Designing a minibinder against a polyhydroxyalkanoic acid system protein

The target is a polyhydroxyalkanoic acid system protein from Pseudobdellovibrionaceae.

Target sequence: MPKVTIDHKSTLSPQDAFAKIKTFFESDQDIRRLDPNLTCSFVEAQLRGKATGKQFKADISVSGVGAGSLVNVVVDLPLLLTPLKGKIQETIQKKLSKYVT

Starting binder: DEEEEEEEDDRIMRRALRRMQRLLDRNIDAEEILFALRFARRFLNGSPEVRRAFRRLERRVRRALRRQ

Computed backbone of the complex, before any changes:
Amino acid sequence: MPKVTIDHKSTLSPQDAFAKIKTFFESDQDIRRLDPNLTCSFVEAQLRGKATGKQFKADISVSGVGAGSLVNVVVDLPLLLTPLKGKIQETIQKKLSKYVT
Amino acid sequence: DEEEEEEEDDRIMRRALRRMQRLLDRNIDAEEILFALRFARRFLNGSPEVRRAFRRLERRVRRALRRQ
Repeated sequence: MPKVTIDHKSTLSPQDAFAKIKTFFESDQDIRRLDPNLTCSFVEAQLRGKATGKQFKADISVSGVGAGSLVNVVVDLPLLLTPLKGKIQETIQKKLSKYVT
Repeated sequence: DEEEEEEEDDRIMRRALRRMQRLLDRNIDAEEILFALRFARRFLNGSPEVRRAFRRLERRVRRALRRQ
């Protein structure tokens, strides 16, 4: 099962970055259009989250790095999507850069 | 560069199209194919020709799913 891994550095505190990530996964229209039945669970005390769709799963974690934070997202994709893996990674990175500064 | 990105997207889409068409001809993985087509339509910018082929394939996939 192919995995897409994104590591995104943010200037936000870990708690603030986590809030932005949660909002992104809960409200992004592109995600909802691709998978309208996506379910999410977030544990703020641990700064961890999971998003589960019909065709993918994502694990989210946020940790501190200096004055800012590191956002890690790992997406498990079906094998058929392997040719799209790089574009999926690029798309997620662009969205994280936009929503989690 | 935008022209270089479009050419790369077109190559990615053409490769995926051939694989998806073969799988659909055997009625395999229709839901996964639909997800891939929707992602590609939203985020990849291939040539008009390949985008039309993706739309045709999406119609085939939706018909296959309704038969289930």

All structures and outcomes here are model predictions, so experiments might show different effects on binding.

What happens when the starting binder, our first parent, takes Ala36Phe/Phe39Arg in its second helix? The variant is far inferior by the score. In the parent, Ala36 only grazes the target's Leu81 and Leu84, while Phe39 rests against its Leu34, Lys87 and Ile88. The variant cannot be placed reliably, so its contacts are unknown. A charge among greasy side chains or a ring in a tight space could each be responsible.

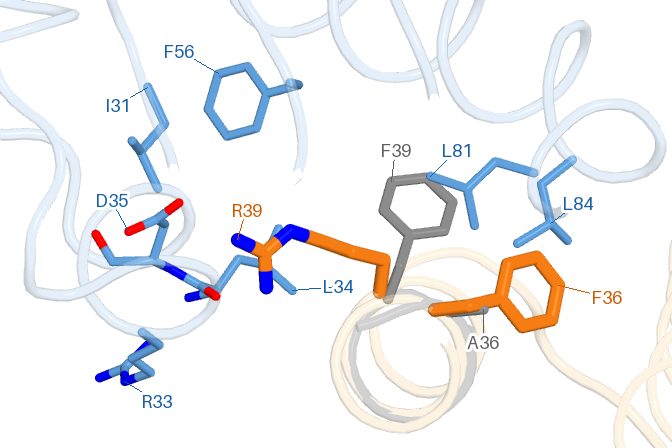
Phe39Arg/Ala36Phe laid onto the parent's pose near target Leu34, Leu81 and Leu84, with old side chains gray, new ones orange and target residues blue. Each close-up shows one of several predicted models, with close polar atoms joined by dashes; the text follows the consensus of the predictions, so the two can differ.

How does Glu6Arg/Ala16Leu fare in the first helix? It is superior by the score and becomes the parent. Position 6 makes no lasting contact with either side chain. Ala16 also makes none, but leucine reaches the target's Pro83 and Leu84. Covering that nonpolar surface is the likelier source of the gain, though the two substitutions are not tested apart.

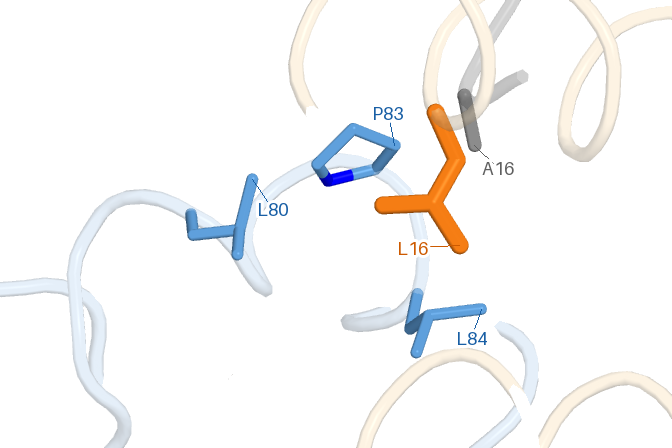
Ala16Leu with target Leu80, Pro83 and Leu84.

Does it matter which positive residue sits at binder position 38, as in Arg38Lys? It does: by the score, lysine is superior, and it is carried forward. The parent's arginine only brushes the target's Arg33 and Leu34. Lysine hydrogen bonds to the backbone of both and lies against Leu34. Since the charge is unchanged, the compact amino group probably fits this stretch of backbone better than arginine's broad tip.

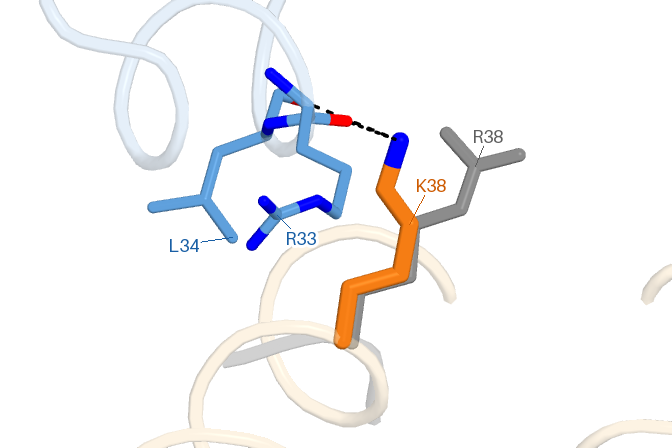
Arg38Lys with target Arg33 and Leu34.

What about Lys38Arg/Arg42Tyr, both in the second helix? This pair scores as far inferior. Arg38 keeps the backbone hydrogen bond to target Arg33 but loses the hold on Leu34. Tyr42 lies against the target's Asp30 and Leu34, yet cannot replace the salt bridge that Arg42 makes with Asp30. Either loss could matter.

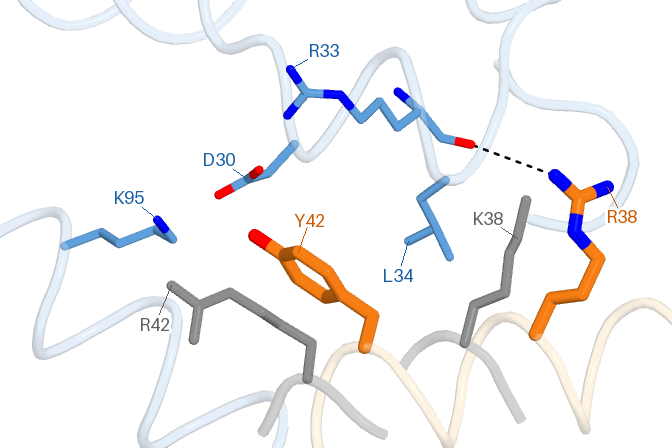
Arg42Tyr/Lys38Arg with target Asp30, Arg33 and Leu34.

And what does Arg42Tyr do alone? It too is far inferior by the score. Tyrosine hydrogen bonds to target Asp30, touches Leu34 and removes a positive charge from beside the target's Arg33, all of which sounds helpful. But the salt bridge is gone, and the result suggests that a neutral hydrogen bond is a poor replacement for it.

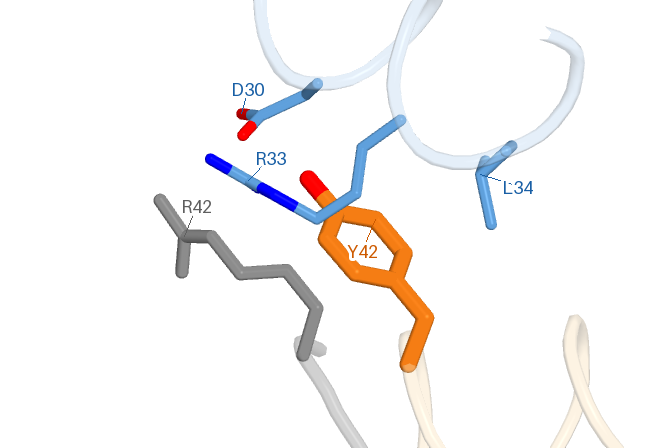
Arg42Tyr with target Asp30, Arg33 and Leu34.

Suppose the third helix changes too, in Arg42Tyr/Val50Leu? The score ranks this variant inferior to the parent, though by less than tyrosine alone. Tyr42 again trades the salt bridge with target Asp30 for a hydrogen bond. Neither valine nor leucine at binder position 50 engages the target, so the contacts leave the milder loss unexplained.

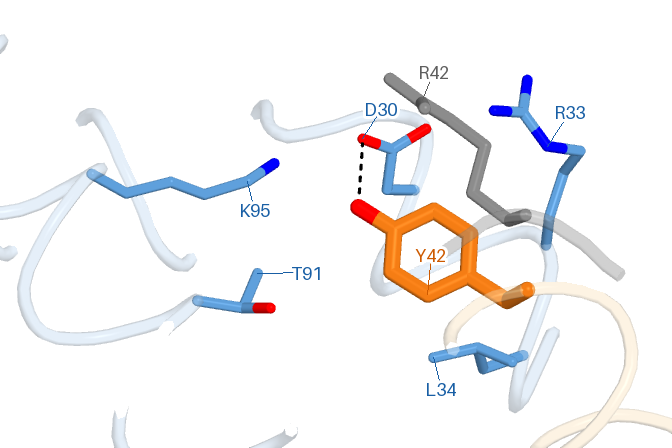
Arg42Tyr with target Asp30, Arg33, Leu34, Thr91 and Lys95.

Where does Arg42Tyr/Arg66Ala land? Far below the parent, making it inferior by the score. Binder position 66, in the third helix, has no stable target contact before or after. Tyr42 sits against target Asp30 and Leu34 as before, so the missing salt bridge remains the simplest explanation.

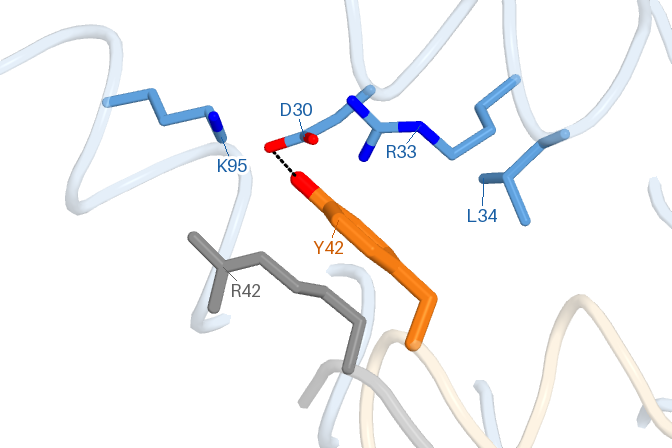
Arg42Tyr with target Asp30, Arg33, Leu34 and Lys95.

What comes of shortening an acid in the first helix with Glu5Asp? The score is about level, and the parent stays. Glu5 forms a salt bridge with target Lys87 but also sits near the like charge of target Glu90. The shorter aspartate holds on to neither. Perhaps the attraction and repulsion cancel, or perhaps this contact simply counts for little.

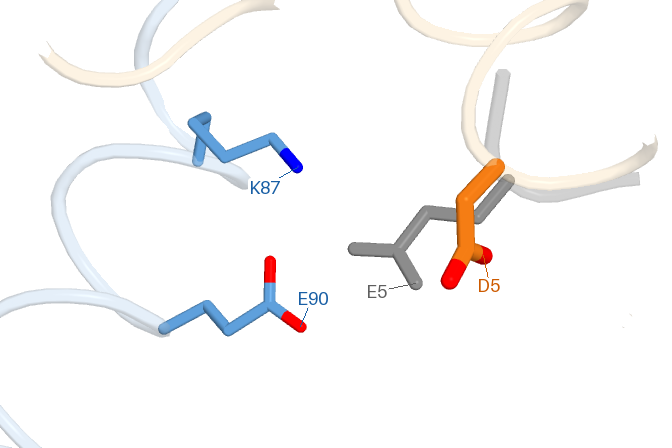
Glu5Asp with target Lys87 and Glu90.

What if two positive residues turn neutral, as in Lys38Met/Arg42Gly? The result is far inferior by the score. Methionine resembles lysine in length, but without the amino group it loses both backbone hydrogen bonds and only skims target Leu34. Glycine gives up the contact with target Asp30 altogether and may also loosen the helix. This round cannot divide the cost between them.

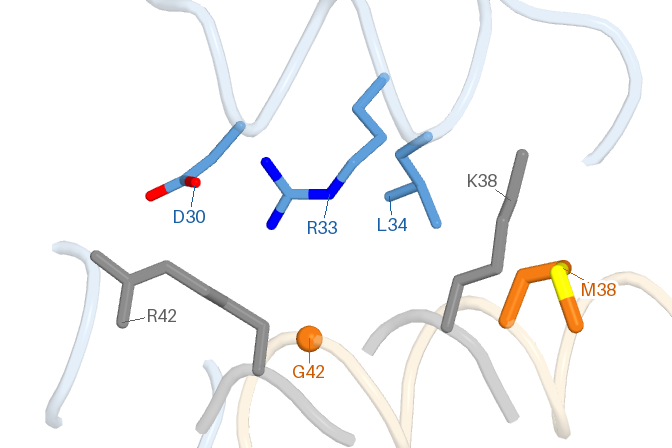
Lys38Met/Arg42Gly with target Asp30, Arg33 and Leu34.

Is one hydrophobic residue as good as another at the end of the second helix, with Phe43Leu? Here leucine is far inferior by the score. Phe43 spans the target's Asp30 and Thr91, whereas leucine touches Ile88 and Thr91 and leaves Asp30. The binder's Lys38 also loses its backbone hydrogen bonds. The broad, flat ring may help seat this whole part of the helix.

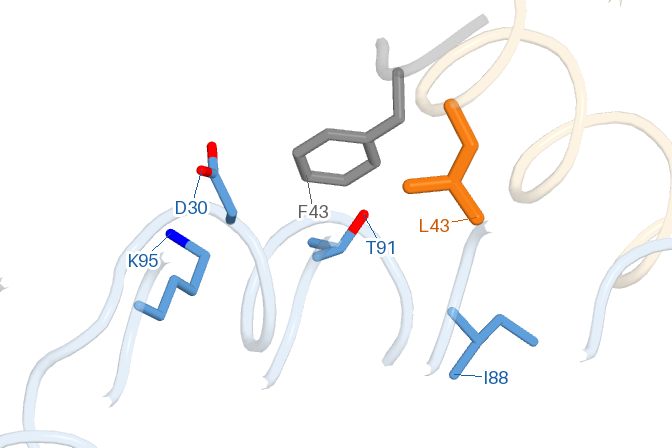
Phe43Leu with target Asp30, Ile88, Thr91 and Lys95.

How does the binder respond to Phe39Met/Arg42Tyr? By the score, it is inferior. Met39 keeps the target's Leu34 and Ile88 and adds Leu81, but lets go of Leu84 and Lys87. Tyr42 hydrogen bonds to target Asp30 and Lys95, still without a salt bridge. The drop is smaller than with tyrosine alone, so a long, flexible, nonpolar residue may be tolerated at 39, though methionine is never tried by itself.

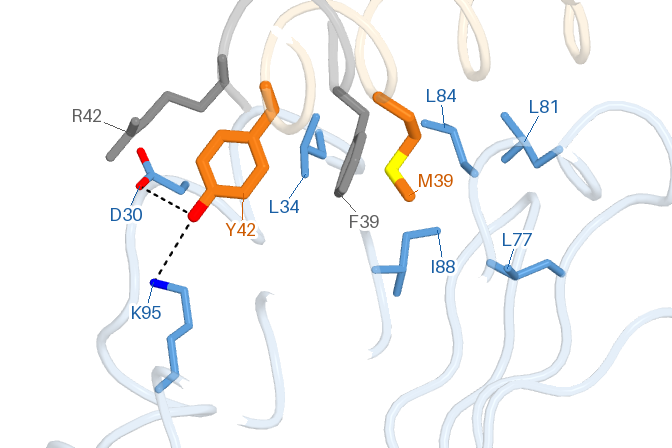
Phe39Met/Arg42Tyr with target Asp30, Leu34, Leu81, Leu84, Ile88 and Lys95.

What follows from Glu31Lys/Phe39Glu, both in the second helix? The variant comes out far inferior by the score, and the binder shifts on the target. Reversing the charge at 31 removes a salt bridge with target Lys54. Glu39 abandons the nonpolar patch that phenylalanine covered, ending up against the target's Gln55 and near the like charge of its Asp35. A carboxylate is costly to bury, which may explain the move, although both substitutions could contribute.

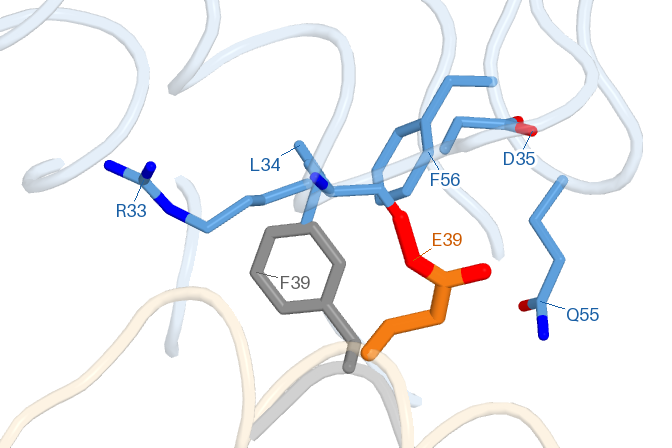
Phe39Glu with target Arg33, Leu34, Asp35, Gln55 and Phe56, the old binder laid onto the new pose.

And Asp29Glu/Glu32Ala, around the start of the second helix? This pair is superior by the score and becomes the new parent. Asp29, in the loop, has no lasting contact, and glutamate only just reaches target Leu80. Glu32 lies against the target's Gln55, Pro78 and Leu80 and hydrogen bonds to the Leu80 backbone, while alanine merely grazes that area. Elsewhere, binder Leu16 settles against target Pro83. The contacts do not readily explain the gain, but removing an acid from beside nonpolar residues may help.

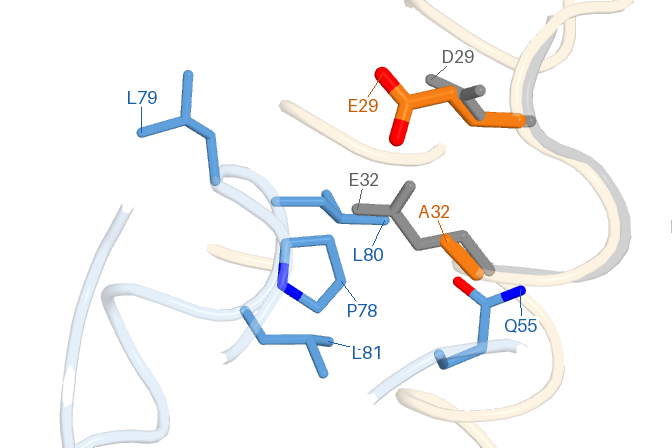
Glu32Ala/Asp29Glu with target Gln55, Pro78, Leu79, Leu80 and Leu81.

How does this parent take Asp9Lys/Phe43Leu? The score places the variant as far inferior. Asp9, in the first helix, pairs with target Lys87, and lysine breaks that salt bridge and hardly makes contact. Leu43 keeps target Thr91 but again loses Asp30. Since Phe43Leu alone was very costly in the previous parent, we cannot tell how much the charge reversal adds.

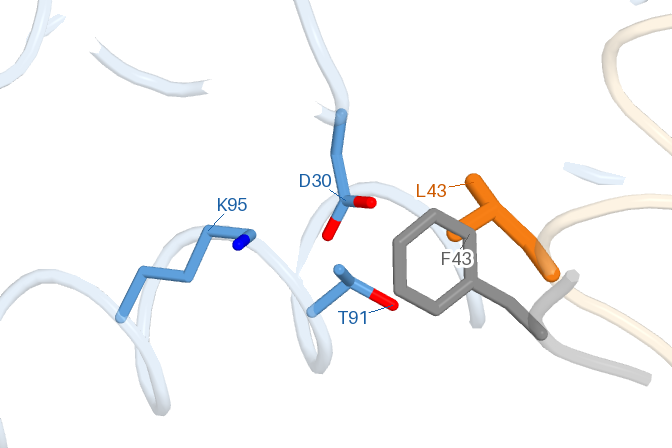
Phe43Leu with target Asp30, Thr91 and Lys95.

What about the neighboring substitutions Lys38Arg/Phe39Val? Together they are far inferior by the score. Arg38 loses lysine's backbone hydrogen bonds and only brushes the target's Arg33, Leu34 and Pro36. Val39 still touches target Leu34, Leu84 and Ile88 and adds Leu81, but no longer reaches Lys87. Valine is smaller than phenylalanine and less suited to a helix, though the return to arginine probably shares the blame.

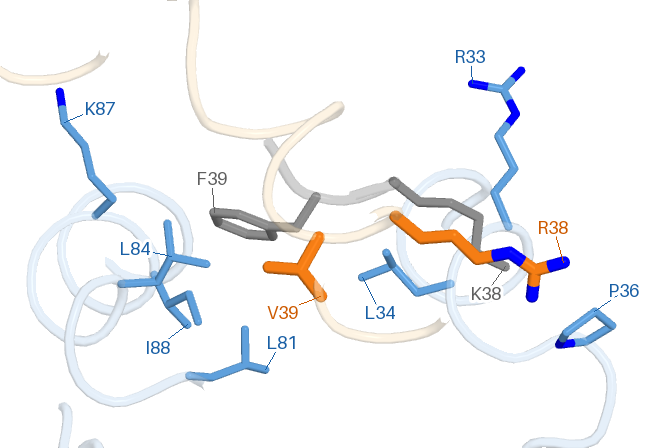
Phe39Val/Lys38Arg with target Arg33, Leu34, Pro36, Leu81, Leu84, Lys87 and Ile88.

What does Arg42Tyr/Arg55Glu bring? Another variant that is far inferior by the score. Binder position 55, in the third helix, stays out of steady contact with either charge. Tyr42 once more replaces the salt bridge to target Asp30 with a hydrogen bond, and binder Glu31 loses its pairing with target Lys54. The likely cost of tyrosine thus persists in this parent.

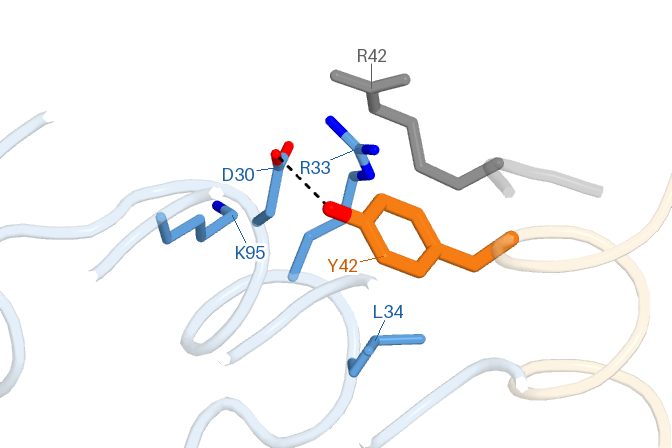
Arg42Tyr with target Asp30, Arg33, Leu34 and Lys95.

The best design overall carries Glu6Arg/Ala16Leu/Asp29Glu/Glu32Ala/Arg38Lys. It is far superior to the start by the score, and its interface is predicted with confidence.

Final binder: DEEEEREEDDRIMRRLLRRMQRLLDRNIEAEAILFALKFARRFLNGSPEVRRAFRRLERRVRRALRRQ

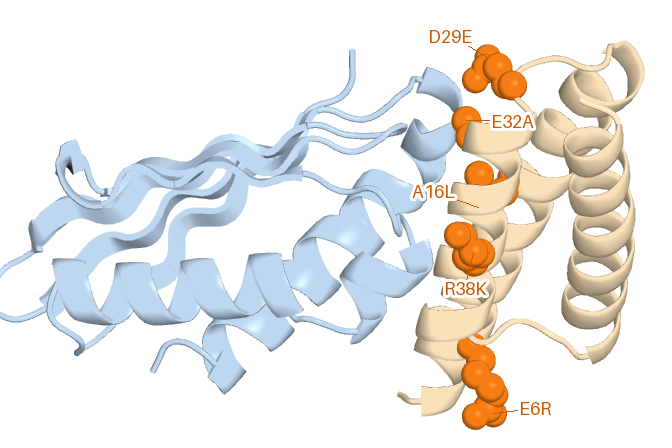
The whole final complex, with the target pale blue, the binder pale orange and the side chains that differ from the start as orange spheres.

So what does this target want from a binder? The predictions favor nonpolar cover for the target's Leu80, Pro83 and Leu84, supplied by Ile12, Leu16, Met20, Leu23 and Ile33 of the binder. They also favor large hydrophobic residues along the second helix. There Phe35 meets target Leu34, Gln55, Phe56 and Leu81, Phe39 meets Leu34, Leu84, Lys87 and Ile88, and Phe43 meets Asp30 and Thr91. Of these three rings, only Phe43 is tested by a single substitution.

Beside that core, the predictions favor lysine at binder position 38 for the backbone of target Arg33 and Leu34, and arginine at 42 for target Asp30. The binder's Asp9 and Glu31 pair with target Lys87 and Lys54 and seem worth keeping, though each is changed only alongside another substitution. Binder position 5 accepts either acid, and 32 does well as alanine when 29 is glutamate. The choices the predictions disfavor are a charge at 39, arginine in place of Lys38, leucine in place of Phe43, and the loss of the salt bridge at 42, even for a residue that touches more of the target.